# Designing a nanobody against a Mucor chromo domain-containing protein

The target is a chromo domain-containing protein from Mucor.

Target sequence: MYIPPELNYDSDEDSKLEAAREKLKAKYKDMRIEKVTRRFKNATGQVKYSVIWANNPIEEMVPSKALQDHKDWDLVEHFEYQQAIRAAKKDKIY

Starting nanobody, numbered sequentially along the chain: EVQLVESGGGLVQAGGSLRLSCVASGITISKTLLAWYRQPPGNERDWVATIYRGYTIYADSVKGRFTVSRDNAKNTLYLQMNSLEPEDTATYYCWDFRNDIWGQGTLVTVSS

All structures and binding outcomes here are computed, and none has been checked by experiment.

## CDR2 and the target's helical surface

The first variant, Tyr52Phe/Ile57Asn, scores far below the starting design in predicted binding. In the starting nanobody, Tyr52 rests against target Glu77, His78 and Tyr81, while Ile57 covers target Tyr81, Ala84, Ile85 and Ala88. The variant has no reliable pose. Polar asparagine probably suits that nonpolar patch poorly, although the missing tyrosine hydroxyl may also matter.

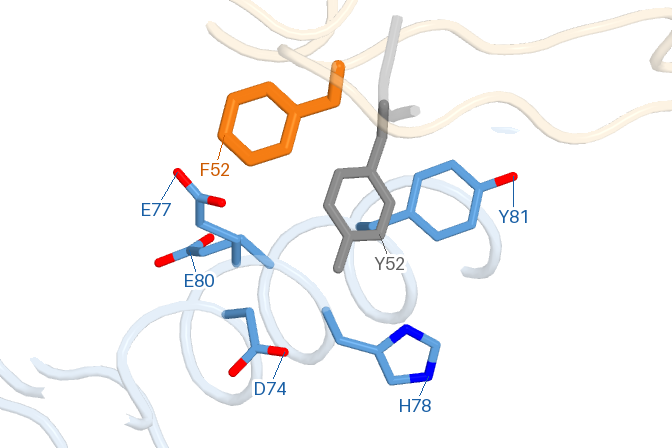
Tyr52Phe near target Glu77, His78 and Tyr81, with the old side chain in gray, the new one in orange and target residues in blue. Dashes in these pictures mark polar contacts in a single prediction; a bond that most other predictions lack is treated as absent in the text.

Arg53Val/Tyr58His is computed to be unfavorable, and its placement is uncertain. Binder Arg53 only grazes target Asp74, as Tyr58 does target Ala88, so the contacts explain little. Losing a positive charge near an aspartate is one possible cost.

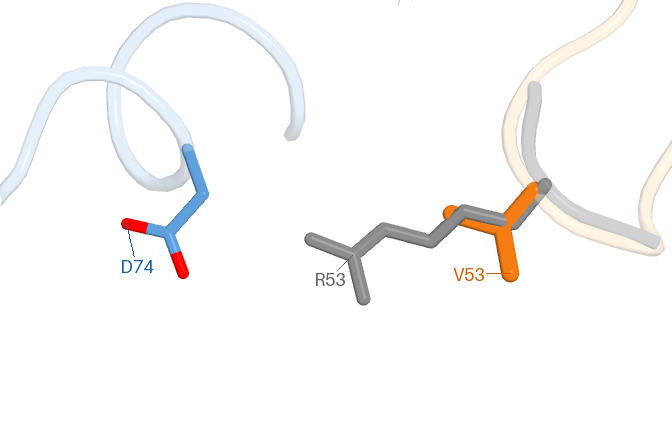
Arg53Val beside target Asp74.

## CDR3 and the neighboring loops

With Phe97Leu, predicted affinity is essentially unchanged. The smaller leucine keeps the ring's contacts with target Trp73, Val76, Glu77 and Glu80 but no longer reaches Tyr49. Elsewhere, binder Trp47 gains contact with target Ala84 and Ala87, and binder Asp100 forms a salt bridge with target Arg39. An aromatic ring seems dispensable here, but the mutation is not kept.

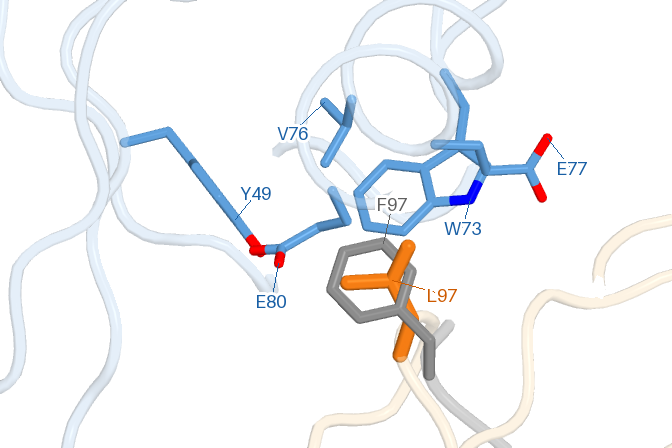
Phe97Leu among target Tyr49, Trp73, Val76, Glu77 and Glu80.

The modelled interaction gets much weaker with Lys31Glu/Tyr52Lys/Arg98Asn, and no dependable pose emerges. In the starting design, binder Arg98 lies against target Gln68 and Trp73, hydrogen-bonds to the Gln68 backbone and pairs with Asp69. Asparagine lacks its reach and charge. The variant also removes the ring at 52 and puts an acid where Lys31 brushed target Glu77, so the cause cannot be singled out.

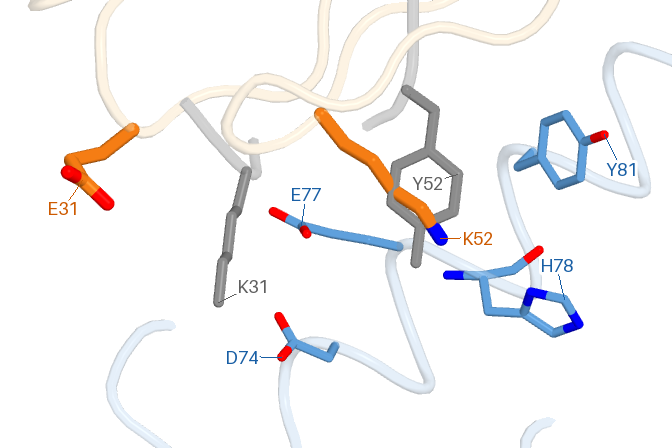
Tyr52Lys and Lys31Glu near target Asp74, Glu77, His78 and Tyr81.

Predicted affinity falls with Phe97Gly/Arg98Lys, which cannot be placed with confidence. Glycine has no side chain to cover target Trp73 and its neighbors. Lysine preserves the charge at 98, but may not reproduce the hydrogen bonding and packing of arginine's flat guanidinium group.

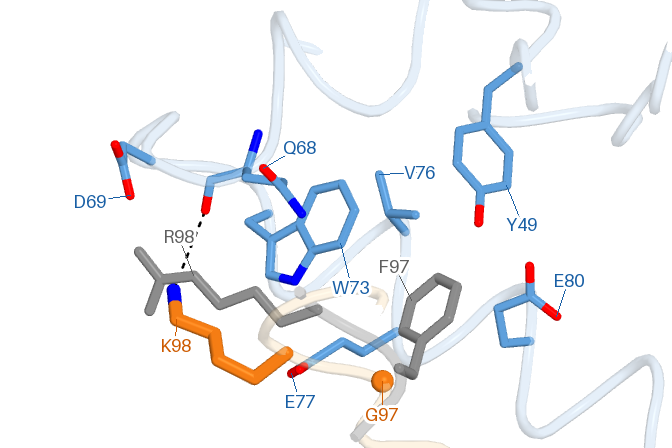
Phe97Gly and Arg98Lys near target Tyr49, Gln68, Asp69 and Trp73.

Thr32Ser/Tyr52Lys/Ile57Pro has a strongly negative predicted effect and no settled binding mode. Binder Thr32 has only a marginal contact with target Glu77, so the other mutations are likelier causes. Both replace side chains that cover target Tyr81, and proline may also distort the CDR2 backbone.

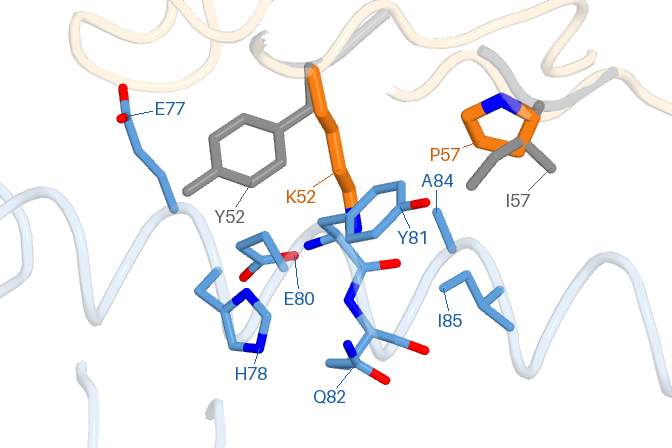
Tyr52Lys and Ile57Pro laid onto the earlier design's pose, near target Glu77, Tyr81, Ala84 and Ile85.

Leu33Arg/Tyr55Lys/Phe97Leu is computed to be highly unfavorable, and the model finds no convincing pose. Binder Leu33 normally sits against target Glu77, Glu80 and Tyr81, and binder Tyr55 also touches Tyr81. Since Phe97Leu alone is neutral, suspicion falls on the two new positive charges. Even with glutamates nearby, charged groups may be costly to bury around the target's ring.

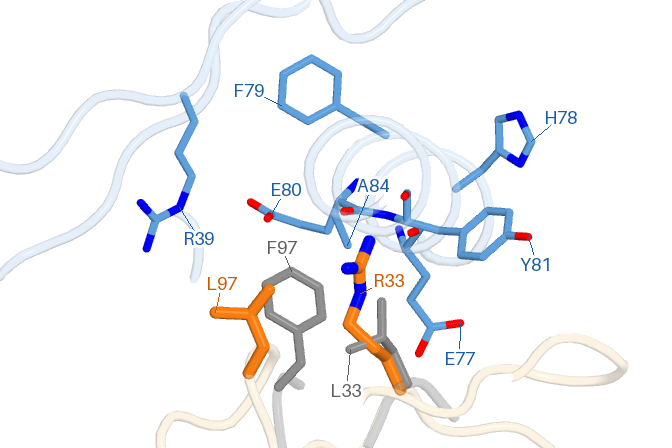
Phe97Leu and Leu33Arg laid onto the earlier design's pose, near target Glu77, Glu80 and Tyr81.

For Tyr52Arg/Arg98Ile, predicted affinity drops sharply and the pose is unresolved. Arginine at 52 could in principle pair with target Glu77, but it replaces the ring that lay against His78 and Tyr81. Isoleucine at 98 cannot form the salt bridge to target Asp69 or a side-chain hydrogen bond to Gln68.

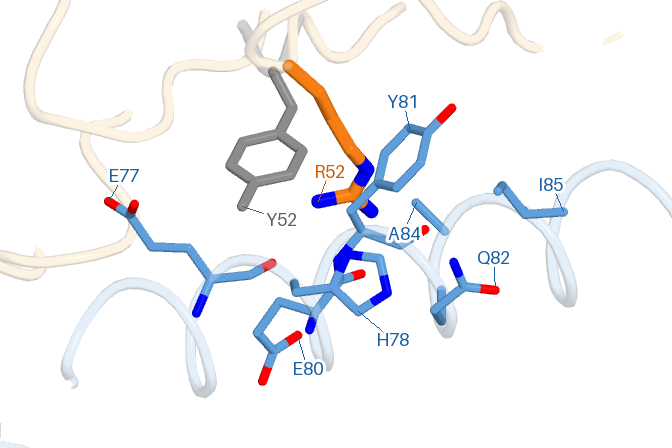
Tyr52Arg laid onto the earlier design's pose, near target Glu77, His78 and Tyr81.

Tyr52Pro/Phe97Leu/Asn99Met also scores far below the starting design in modelled binding, with no trustworthy pose. Proline removes the aromatic surface at 52 and constrains the backbone, making it a plausible cause. Binder Asn99 only skims target Lys65 and Gln68, though a cost from methionine cannot be excluded.

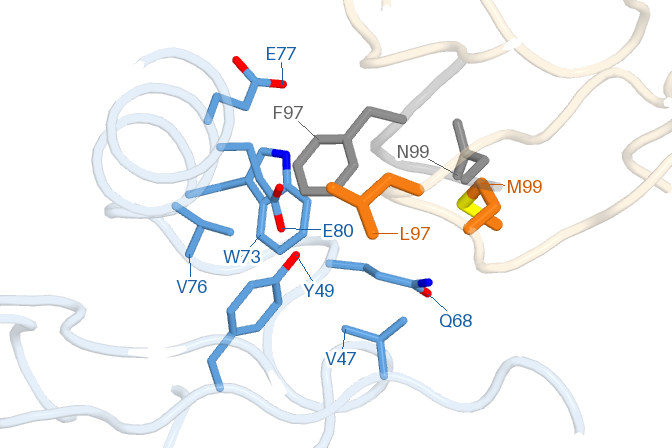
Phe97Leu and Asn99Met near target Tyr49, Gln68, Trp73 and Glu77.

The predicted effect of Tyr52Phe/Arg53Leu/Arg98His is strongly negative. No reliable complex is available to inspect, but the variant removes the hydroxyl at 52 and the binder arginines near target Asp74 and Asp69. Histidine is shorter and mostly uncharged at neutral pH, so it is unlikely to stand in for Arg98.

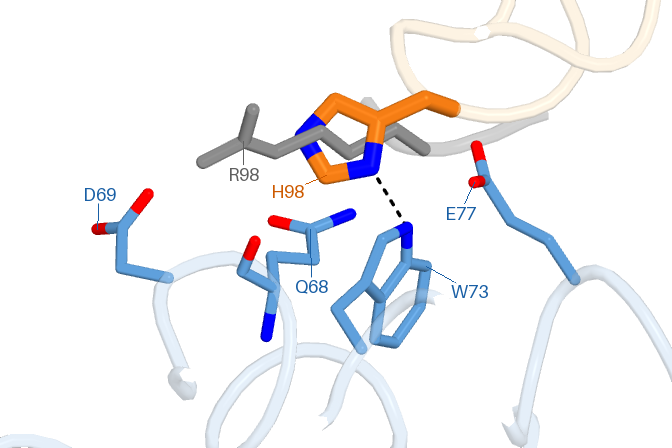
Arg98His near target Gln68, Asp69, Trp73 and Glu77.

## CDR1 and CDR3 around target Glu77

Thr32His on its own weakens the modelled interaction and leaves the pose in doubt. The threonine's faint contact with target Glu77 does not account for this. A bulkier side chain may crowd the site or alter the shape of CDR1.

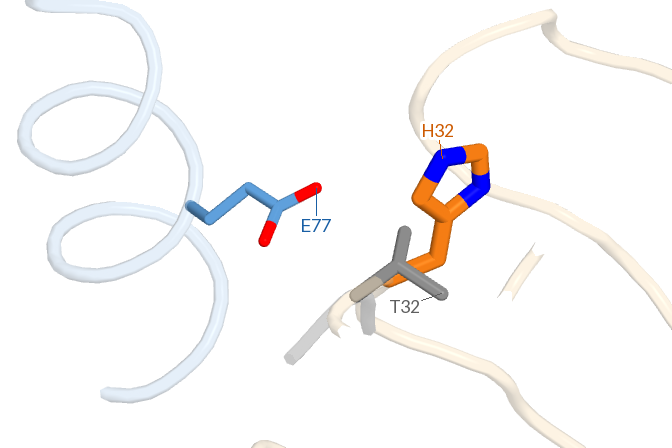
Thr32His beside target Glu77.

Leu33Phe/Tyr52Phe is computed to be unfavorable, again without a secure pose. Both original side chains touch target Glu77 and Tyr81. The new ring at 33 might disturb their joint fit, or the hydroxyl at 52 might be missed, and this pair cannot distinguish the two.

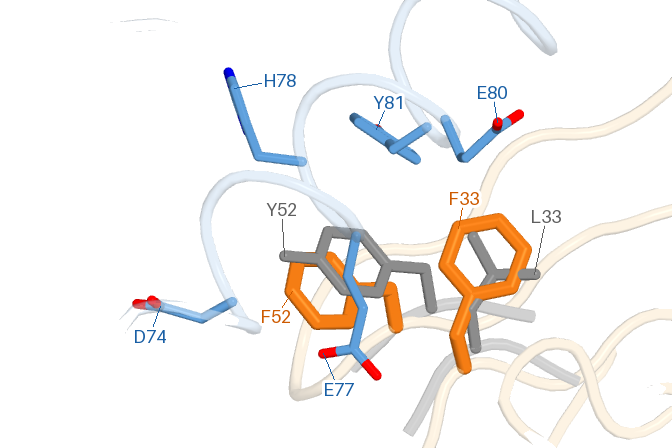
Tyr52Phe and Leu33Phe near target Glu77, His78, Glu80 and Tyr81.

Leu33Tyr leaves predicted affinity about level. Tyrosine meets the same target residues as leucine (Glu77, Glu80 and Tyr81), so the site can evidently hold a ring. However, binder Phe97 loses touch with target Tyr49, and binder Asp60 leaves target Lys92 and approaches the like-charged Asp91. Leucine is retained.

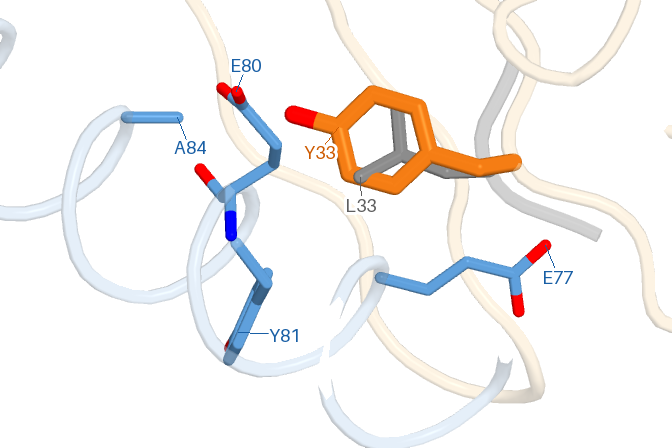
Leu33Tyr among target Glu77, Glu80, Tyr81 and Ala84.

With Phe97Leu/Arg98Gly, the modelled interaction becomes far weaker and no firm pose is found. Because Phe97Leu alone makes little difference, the comparison points to Arg98Gly. Glycine gives up the side-chain interactions with target Gln68, Asp69 and Trp73, and may also loosen the loop.

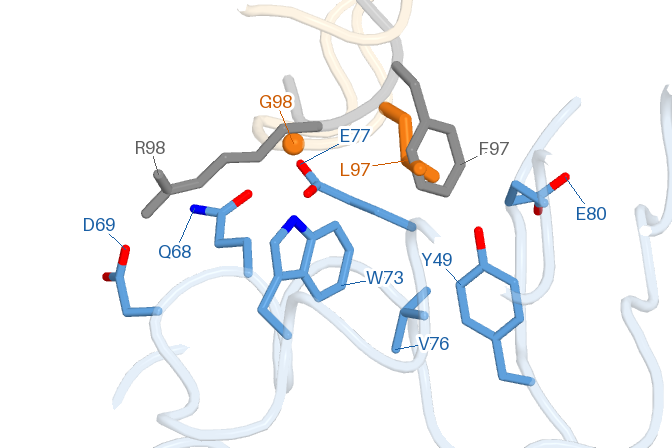
Phe97Leu and Arg98Gly near target Gln68, Asp69, Trp73 and Glu77.

## CDR2 and CDR3 along the target helix

Predicted affinity rises greatly with Tyr52Trp/Tyr55Leu. Tryptophan preserves the packing against target Glu77, His78 and Tyr81 and adds a hydrogen bond to Glu77, while leucine at 55 still touches Tyr81. That same target tyrosine gains a contact from binder Thr50 and a hydrogen bond from the backbone of binder Thr56, although binder Asp60 loses contact with target Lys92.

The pair appears to seat CDR2 more snugly around target Tyr81, but neither mutation can take the credit alone. Both are carried forward in what is now the best design so far.

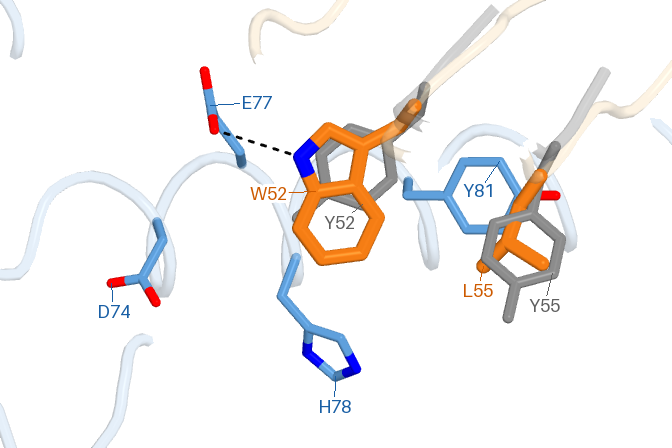
Tyr52Trp and Tyr55Leu near target Asp74, Glu77, His78 and Tyr81.

Leu55Phe/Phe97Tyr/Arg98His scores far below this new design in predicted binding and lacks a credible pose. It enlarges the side chain beside target Tyr81 and adds a hydroxyl near target Tyr49 and Trp73. It also removes Arg98, which earlier variants make the leading suspect.

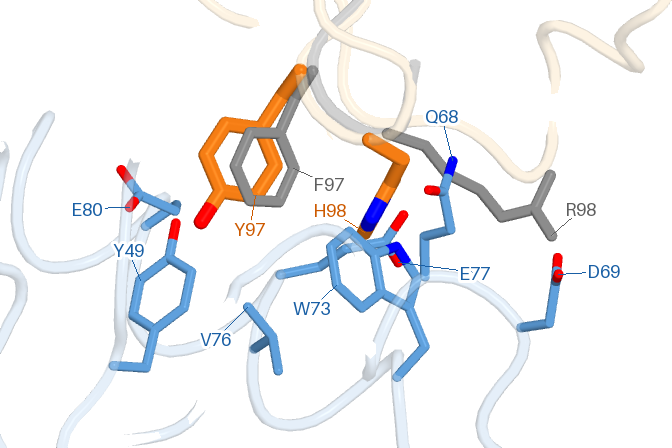
Phe97Tyr and Arg98His laid onto the earlier design's pose, near target Tyr49, Gln68, Asp69 and Trp73.

The predicted effect of Phe97Arg is negative. Arginine hydrogen-bonds to target Tyr49 and still touches Glu80, but it abandons Trp73, Val76 and Glu77 and brings its charge close to target Arg39. Binder Trp47 gains target Ala84, while binder Ile57 loses target Ile85. The new hydrogen bond apparently cannot repay the lost packing and the repulsion.

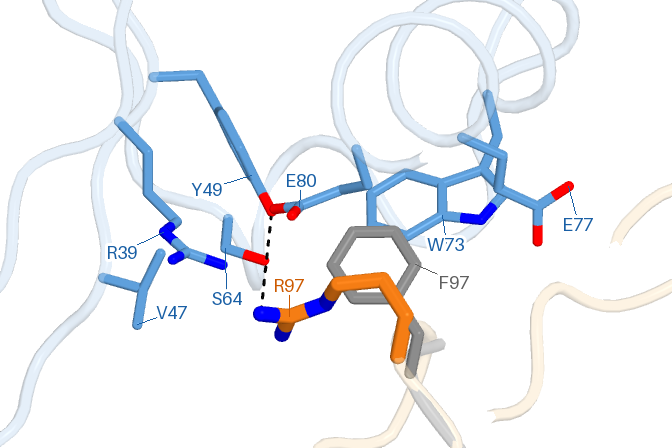
Phe97Arg near target Arg39, Tyr49, Trp73 and Glu80.

Ile57Val strengthens the modelled interaction and joins the best design so far. Valine, one methylene smaller, keeps target Tyr81, Ala84 and Ile85 but no longer reaches Ala88. The contacts alone do not explain the gain, though a compact branched side chain may fit the helix more comfortably.

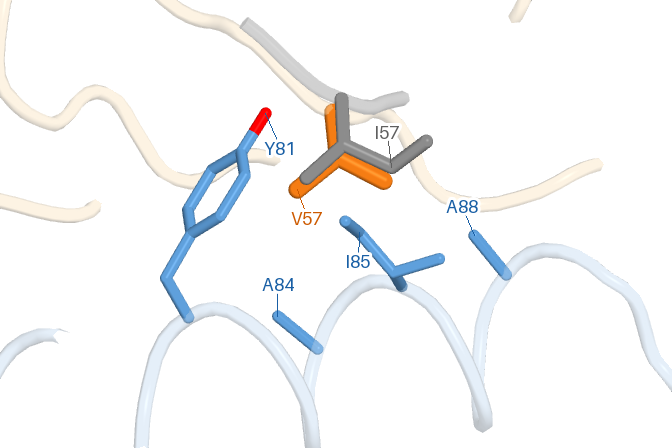
Ile57Val against target Tyr81, Ala84, Ile85 and Ala88.

Gly54Asp/Leu55Ser/Phe97Leu is computed to be favorable, and all three mutations are kept. Binder position 54 has no lasting target contact before or after, and serine at 55 still touches target Tyr81. Leucine at 97 holds target Trp73, Glu77 and Glu80 while releasing Tyr49 and Val76, and binder Trp47 gains target Ala87. The source of the improvement is unclear. Phe97Leu was neutral in the starting design, so the more polar CDR2 turn may contribute.

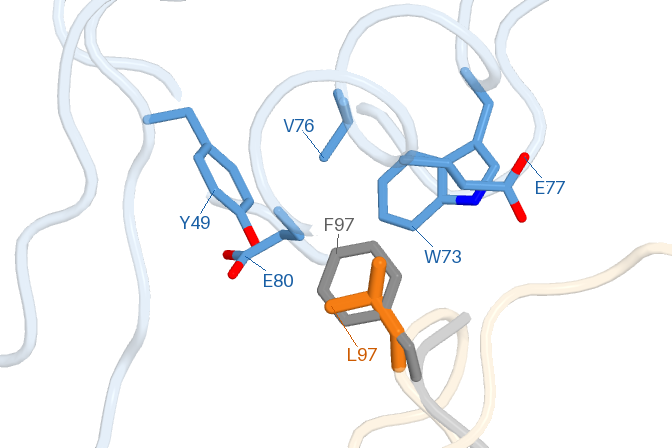
Phe97Leu near target Tyr49, Trp73, Val76, Glu77 and Glu80.

## The complete interface

The best design overall carries Tyr52Trp/Gly54Asp/Tyr55Ser/Ile57Val/Phe97Leu. Its predicted binding is far stronger than that of the starting nanobody, and its interface is modelled with confidence.

Final sequence: EVQLVESGGGLVQAGGSLRLSCVASGITISKTLLAWYRQPPGNERDWVATIWRDSTVYADSVKGRFTVSRDNAKNTLYLQMNSLEPEDTATYYCWDLRNDIWGQGTLVTVSS

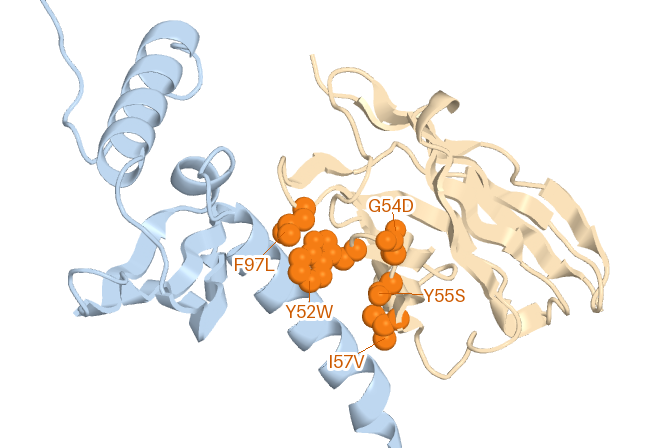
The final complex, with the target in pale blue, the binder in pale orange and side chains that differ from the start as orange spheres.

The predictions favor a binder that surrounds target Tyr81 and satisfies neighboring Glu77. Tryptophan at binder position 52 serves both, combining broad packing with a hydrogen bond to Glu77. Leu33, Thr50, Ser55, Val57 and the Thr56 backbone complete the binder's hold on Tyr81. Position 55 need not be large, and position 33 accepts leucine or tyrosine. Farther along the helix, the target's Ala84, Ile85, Ala87 and Ala88 suit nonpolar partners, supplied by a compact valine at 57 and framework Trp47.

In CDR3, the models prefer leucine or phenylalanine at 97 against target Trp73, followed by arginine at 98, which packs on Trp73 and hydrogen-bonds to Gln68. Polar contacts line the edges of the final model, where binder Asn99 bonds to target Gln68, binder Arg53 pairs with target Asp74, and binder Asp60 pairs with target Lys92.

The predictions argue against arginine at 97 and histidine at 32, each unfavorable on its own. Combined mutations give less direct reasons to avoid replacing Arg98, putting a positive charge at 33, 52 or 55, or introducing proline at 52 or 57. Despite its many acidic residues, this surface appears to favor close packing and well-placed hydrogen bonds over added positive charge.